Q: The target is the reductase component of p-hydroxyphenylacetate 3-hydroxylase from Dermatophilus congolensis.

Target sequence: MNHDVTMSSGHLVAPDEYRHAMRRVAAGVSVLTTTDGRHDLAMTLNSVTSVSLDPPLQLAVIHNEARCLEALQESKHWIINVLPASARSLATRFAEVGRPSFGQLDRVDHSRSAEDLACLDVAIARFHCRLWAQYPGGDHTIVVGSVVRVEVPVVVGPGLFTYRGEMRSVD

Starting minibinder: SELAGETDDEVYEIYFQVVFQEFKEFLQKAMAEHPGIVGTEEFHAIVAKDWAPKMAKKDENWEKFKKEFREANS

A model of the two together, with the target as the first chain:
Amino acid sequence: MNHDVTMSSGHLVAPDEYRHAMRRVAAGVSVLTTTDGRHDLAMTLNSVTSVSLDPPLQLAVIHNEARCLEALQESKHWIINVLPASARSLATRFAEVGRPSFGQLDRVDHSRSAEDLACLDVAIARFHCRLWAQYPGGDHTIVVGSVVRVEVPVVVGPGLFTYRGEMRSVD
Amino acid sequence: SELAGETDDEVYEIYFQVVFQEFKEFLQKAMAEHPGIVGTEEFHAIVAKDWAPKMAKKDENWEKFKKEFREANS
Repeated sequence: MNHDVTMSSGHLVAPDEYRHAMRRVAAGVSVLTTTDGRHDLAMTLNSVTSVSLDPPLQLAVIHNEARCLEALQESKHWIINVLPASARSLATRFAEVGRPSFGQLDRVDHSRSAEDLACLDVAIARFHCRLWAQYPGGDHTIVVGSVVRVEVPVVVGPGLFTYRGEMRSVD
Repeated sequence: SELAGETDDEVYEIYFQVVFQEFKEFLQKAMAEHPGIVGTEEFHAIVAKDWAPKMAKKDENWEKFKKEFREANS
């Protein structure tokens, strides 16, 4: 029994109240990198979450119209680049709607993975994912990847998070 | 960025955070119930089959919610 369900309706909190409270839930910011076979593609996500340790599985939710979705469905591989607060401008850049397919990583320092995907130099963690399964999520697709490799730098800066609808630094 | 300004985008985003948290729990339960076939095509077909009607109901509920929200803010 949960005391939190004592509102006037007796069953559920009001949508407006729930929405307001959810703005207080911080979400980490990452950049997904993949390829369409010709270009490096990147998109900013705050929906990445862990599903399982054994097998090691990560879930991301990607809008059906995102070019990265079609690309990773073909390439079967992507990298989740967890961003530090210092990379706020990259997060903003790869969240922008309508950016061209070419030159997305121009002047963005990176190395290449075994699958020839971009590993962002600024990332404070990288998860190398292989498509494990995907499931319908309305106008989004639920993408589940098996994690085949992780990278964690020795020196780590503050993470980048969304909070109250804005990108924030957390020390 | 579909219909109305920033407020509609926030409502949409929060609704789907809840939906996809529910999917995560659903998938974890299926993995526990079918440990011998996790990762096989058979397993993925079971998960997709069982999830599809739940997702369809949530899409339906979402359309009703959007209509009510717009009417309350008109």

A: All structures and binding outcomes here are computed predictions, not laboratory measurements.

Q: What does the binder mutation F43->I do in the first round?

A: Predicted binding is greatly reduced. F43, on the binder's second helix, rests against target W132, and with isoleucine the binder has no reliable placement. A smaller, branched side chain may be a poor substitute for a ring against tryptophan.

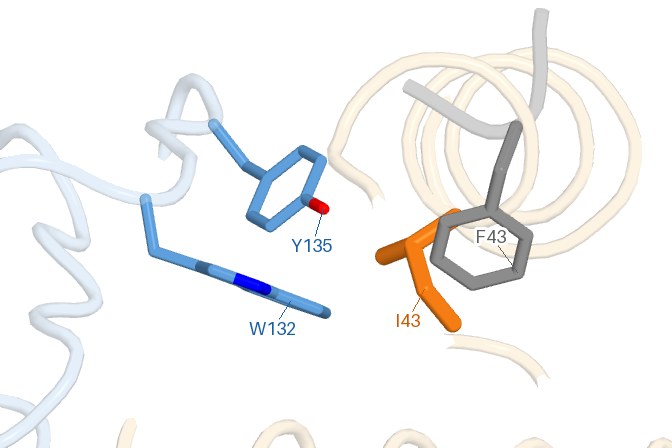
F43->I beside target W132 and Y135, with the old side chain gray, the new one orange and target residues blue. Throughout, dashed lines are the polar contacts of just the one model drawn; the discussion ignores those that don't recur across predictions.

Q: What about L27->V/F43->L?

A: It ranks far worse than the parent, meaning the best design so far. L27, on the binder's first helix, fits against target V51, W132 and V144, so both mutations shrink side chains that meet W132. That may underfill a hydrophobic patch, though the variant's pose is too uncertain to tell.

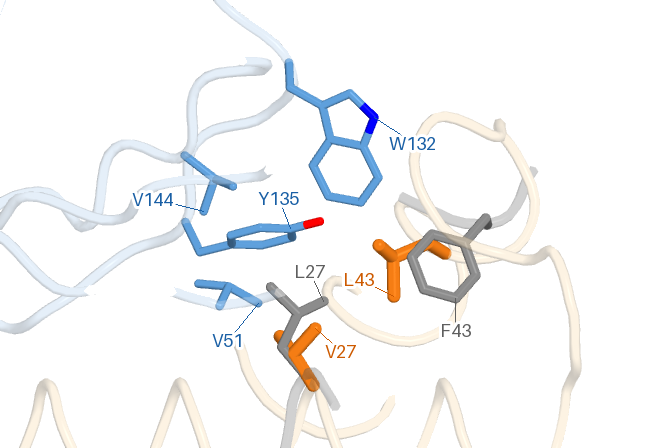
L27->V/F43->L laid onto the parent's pose, with target V51, W132, Y135 and V144.

Q: How does H44->F/F69->E fare?

A: It is expected to be a much weaker binder. Binder H44 touches target W132 and A133 and hydrogen-bonds to Y135 and the W132 backbone, while binder F69 has no lasting target contact. No convincing complex emerges. Phenylalanine cannot make those hydrogen bonds, but F69->E could also contribute.

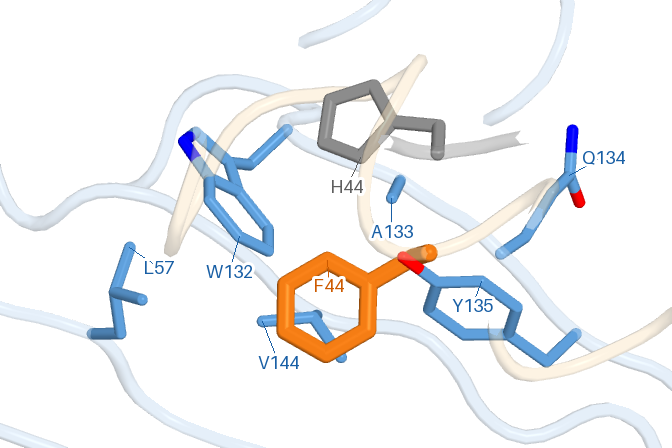
H44->F laid onto the parent's pose, near target W132, A133 and Y135.

Q: And Q17->L/M31->H?

A: This ranks far worse. In the parent, Q17 grazes target M22, and binder M31 lies against target P55 and L57. The variant cannot be placed with confidence. Polar histidine may suit that hydrophobic spot poorly, but the two effects are not separated.

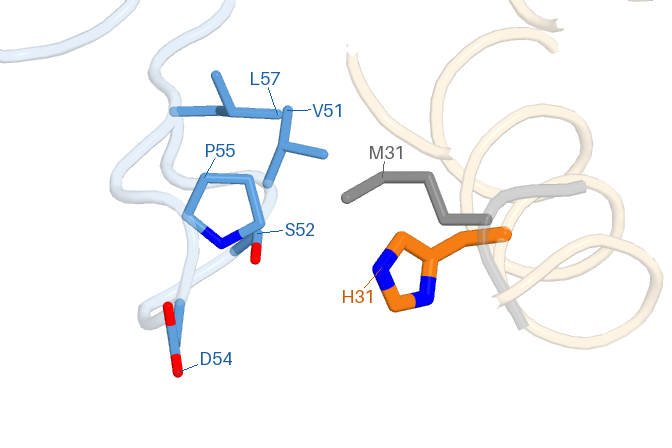
M31->H laid onto the parent's pose, near target V51, P55 and L57.

Q: What happens with F16->M alone?

A: Predicted binding is greatly improved, and this becomes the parent. Phenylalanine skims target G137 and D139, and methionine skims those plus H140. The pose shifts, bringing binder K58 against target G138, while binder Y12 loses its hydrogen bond to target H140. A flexible chain may settle more easily beside this loop, though such light contacts hardly explain the size of the gain.

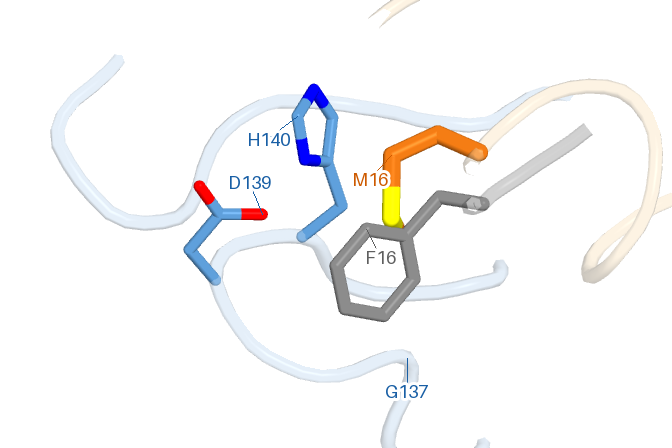
F16->M beside target G137, D139 and H140.

Q: Where does F20->G/D59->M rank?

A: It ranks better, and both mutations carry forward. Binder F20 contacts target V61, G137, H140 and I142, whereas glycine only brushes L59 and V61. Binder D59 has no regular partner, but methionine takes over from K58 against target G138.

As the pose shifts, the hydrogen bond to target T49 passes from binder K24 to Q21, and binder F23 leaves target L59. Removing the ring may let the helix reseat, but either mutation could supply the gain.

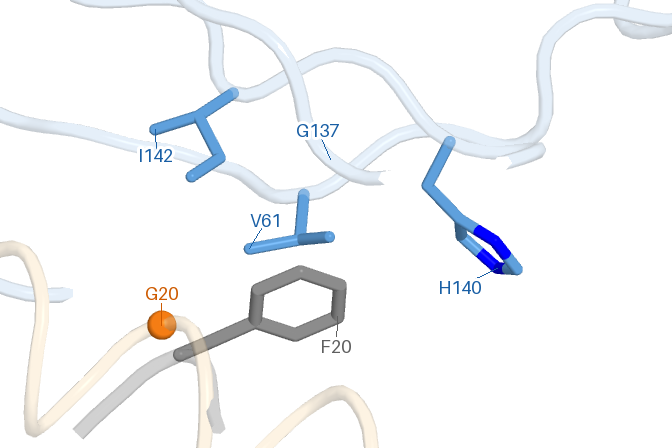
F20->G beside target V61, G137, H140 and I142.

Q: What comes of E6->L/K57->A?

A: The variant is expected to be a stronger binder and becomes the parent. Neither position has a steady contact with the target before or after, so the contacts leave this unexplained.

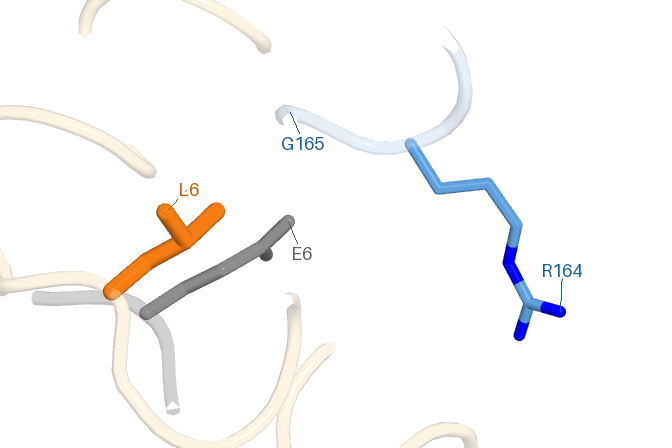
E6->L near target R164 and G165, with the old binder laid onto the new pose.

Q: How about E13->H/F23->V?

A: Predicted binding is reduced. Binder position 13 switches its hydrogen bond from target H140 to N46. Binder F23 meets target Y135 and I142, while valine meets L59 and I142. The shifted pose adds contacts along the second helix, but separates binder Y12 from target D139 and binder M16 from target H140. The losses at that loop and at target Y135 may outweigh the gains.

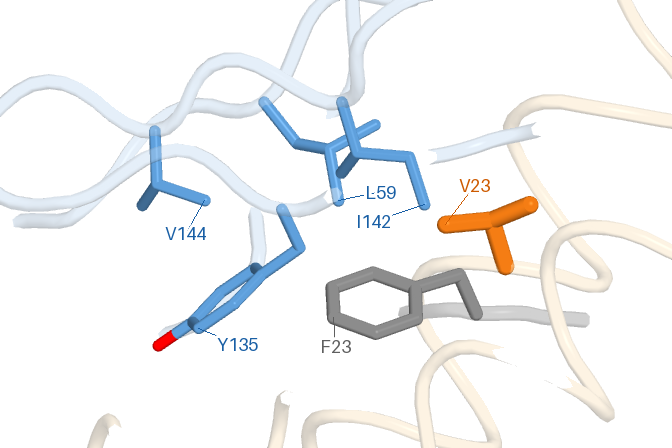
F23->V among target L59, Y135, I142 and V144.

Q: What does the round with L3->Y/H44->M show?

A: It ranks far worse. Binder position 3 loses a faint contact with target R164, and the pose moves. Methionine at 44 still reaches target W132, but lacks histidine's contact with A133 and hydrogen bond to Y135. As with H44->F, this suggests that hydrophobic contact is not enough here, although neither mutation appears alone.

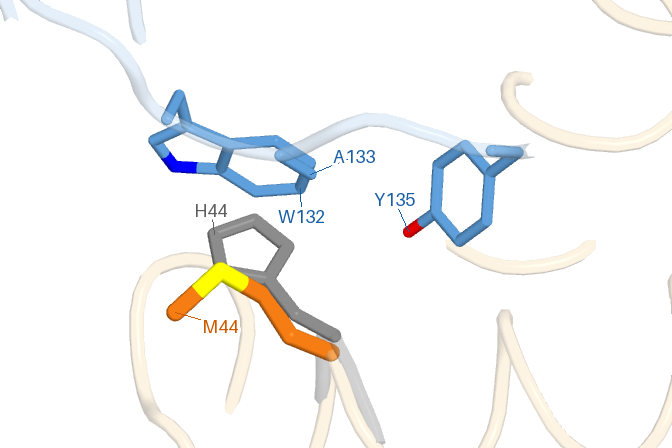
H44->M beside target W132, A133 and Y135, with the old binder laid onto the new pose.

Q: And N73->Y?

A: Predicted binding is essentially unchanged, so the parent stays. This position lies near the binder's C-terminus, where neither side chain consistently reaches the target.

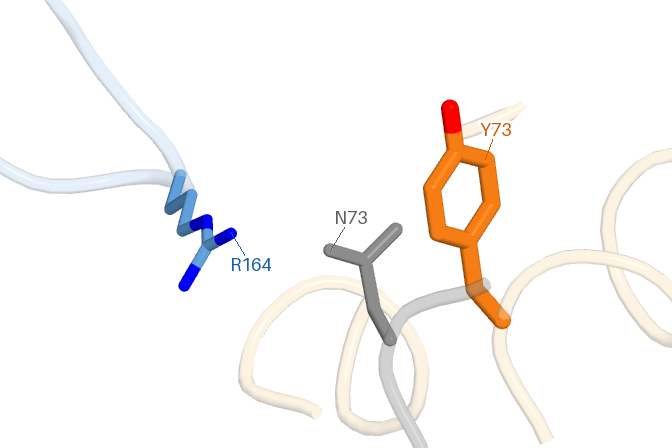
N73->Y shown with target R164.

Q: What is the effect of L3->N/Y12->T?

A: The result is expected to be a weaker binder. Binder Y12 lies against target D139 and H140 and hydrogen-bonds to D139, while threonine only grazes H140. The pose shifts, binder E13 loses its bond to target H140, and position 3 no longer brushes target R164. Threonine is plausibly too short to hold this loop, though L3->N may share the blame.

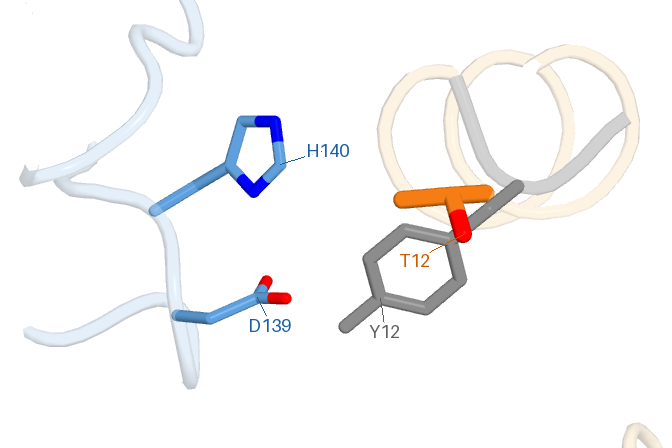
Y12->T beside target D139 and H140.

Q: How does L3->W/W51->P compare?

A: It ranks far below the parent. Tryptophan at 3 settles against target M22 and R164, where leucine only skims R164. However, proline at 51 loses tryptophan's contacts with target P136 and I142 and its hydrogen bond to the P136 backbone, and it may distort the second helix. The binder shifts and finds other contacts, including Y12 with target H63, which apparently do not compensate.

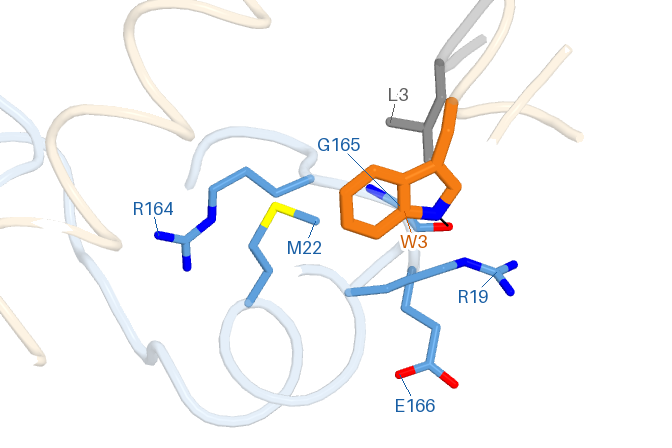
L3->W near target R19, M22 and R164, with the old binder laid onto the new pose.

Q: What about Q17->L/V47->R?

A: Predicted binding is sharply reduced. In this parent, Q17 touches target S47, and binder V47 sits against target Y135. The variant has no trustworthy pose. A long, charged arginine may fit badly against that ring, but Q17->L now features in two large drops and could matter itself.

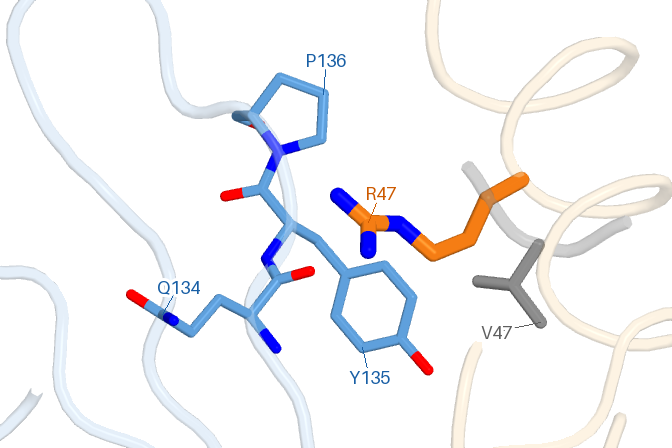
V47->R laid onto the parent's pose, beside target Q134, Y135 and P136.

Q: Where does E2->I/L27->D land?

A: It is expected to be a much weaker binder. Isoleucine at 2 gains only glancing contacts with target E166 and R168. Aspartate at 27 just reaches target V51, giving up leucine's fit against V51, W132 and V144. Binder M31 also leaves target P55 and L57, and binder V38 leaves target W132. A charge in this hydrophobic patch is the likely cause.

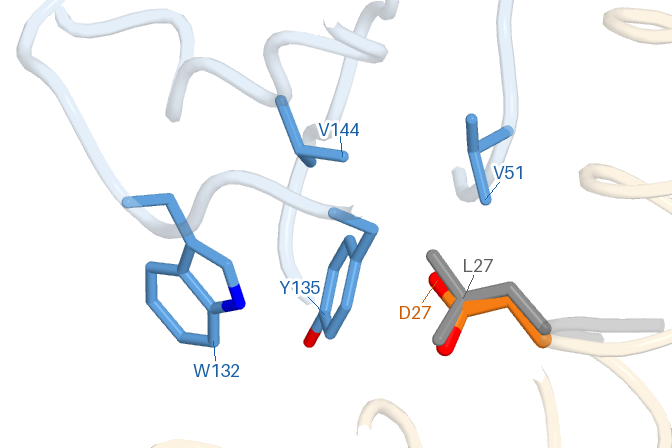
L27->D among target V51, W132, Y135 and V144.

Q: What happens with M16->F/M31->L?

A: That ranks worse. The restored phenylalanine touches target V61 as well as H140, but binder E13 loses its hydrogen bond to that histidine. Leucine at 31 keeps target L57 and loses P55, while binder V38 comes away from target W132. From this round alone, either mutation could be responsible.

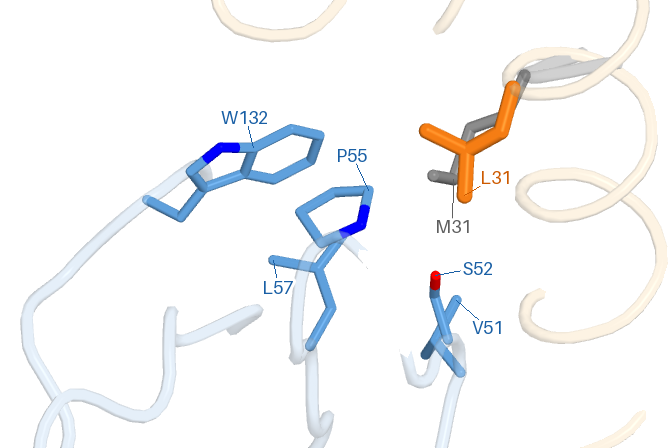
M31->L near target P55, L57 and W132.

Q: And Q28->N/M31->L?

A: It ranks about the same, and the parent is kept. Like glutamine, asparagine at 28 touches target V51 and hydrogen-bonds to its backbone. Leucine at 31 only brushes target S52, L57 and W132, and binder V38 again loses its contact. Since M31->L is tolerated here, M16->F is the likelier cause of the previous round's drop.

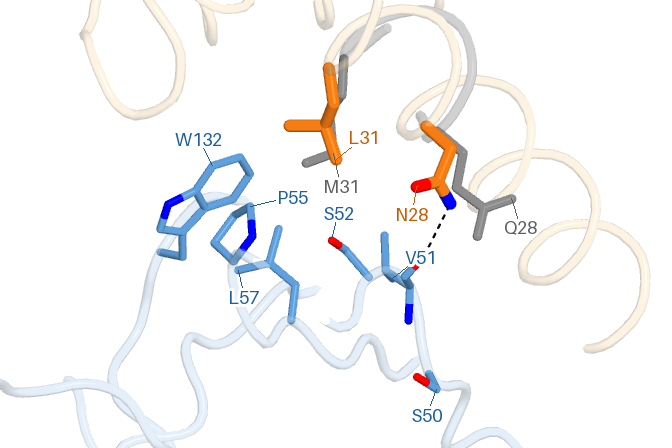
Q28->N/M31->L near target V51, S52, P55, L57 and W132.

Q: What does F23->Y do?

A: Predicted binding is greatly reduced. Tyrosine keeps phenylalanine's contacts with target Y135 and I142 and adds L59. Binder K24 rearranges to hydrogen-bond with target T49, while binder Y12 loses its hold on target D139. The added hydroxyl may be costly to bury among hydrophobic side chains, or may nudge the helix away from the loop.

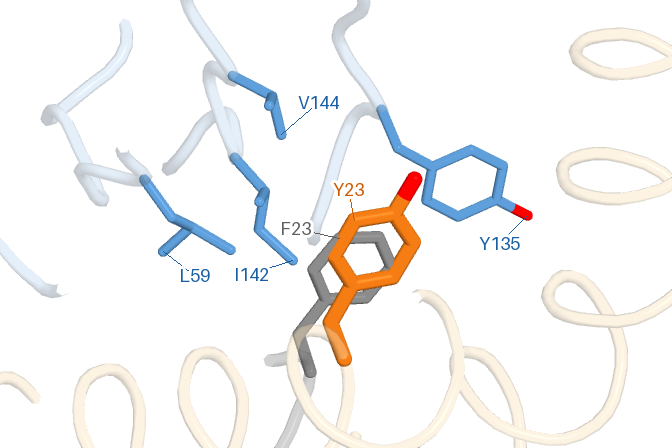
F23->Y among target L59, Y135, I142 and V144.

Q: Which design ranks best overall?

A: The one carrying E6->L/F16->M/F20->G/K57->A/D59->M, which ranks far better than the start and has a confidently predicted interface.

Its sequence is: SELAGLTDDEVYEIYMQVVGQEFKEFLQKAMAEHPGIVGTEEFHAIVAKDWAPKMAAKMENWEKFKKEFREANS

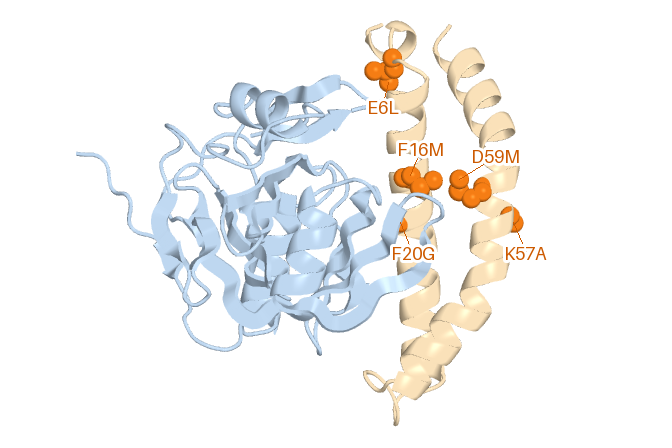
The whole final complex, with the target pale blue, the binder pale orange and side chains that differ from the start as orange spheres.

Q: What does this target want from a binder?

A: The predictions favor hydrophobic cover for the target's strands: binder L27 against target V51, W132 and V144, binder F43 against target W132, and binder F23 and V47 against target Y135. The case for phenylalanine at 23 and 43 is clearest, since each is mutated alone.

They also favor side chains that both pack and hydrogen-bond, though this evidence comes from paired mutations. Binder H44, W51 and Y12 bond to target Y135, the P136 backbone and D139, respectively, and either amide at 28 reaches the target V51 backbone. Beside the target loop from G137 to H140, methionine is preferred to phenylalanine at binder 16, and glycine at 20 with methionine at 59 is favored as a pair.

The predictions argue against a charge at binder 27 or 47, a hydroxyl on the ring at 23, smaller aliphatic side chains at 43, purely hydrophobic ones at 44, a short one at 12 and proline at 51.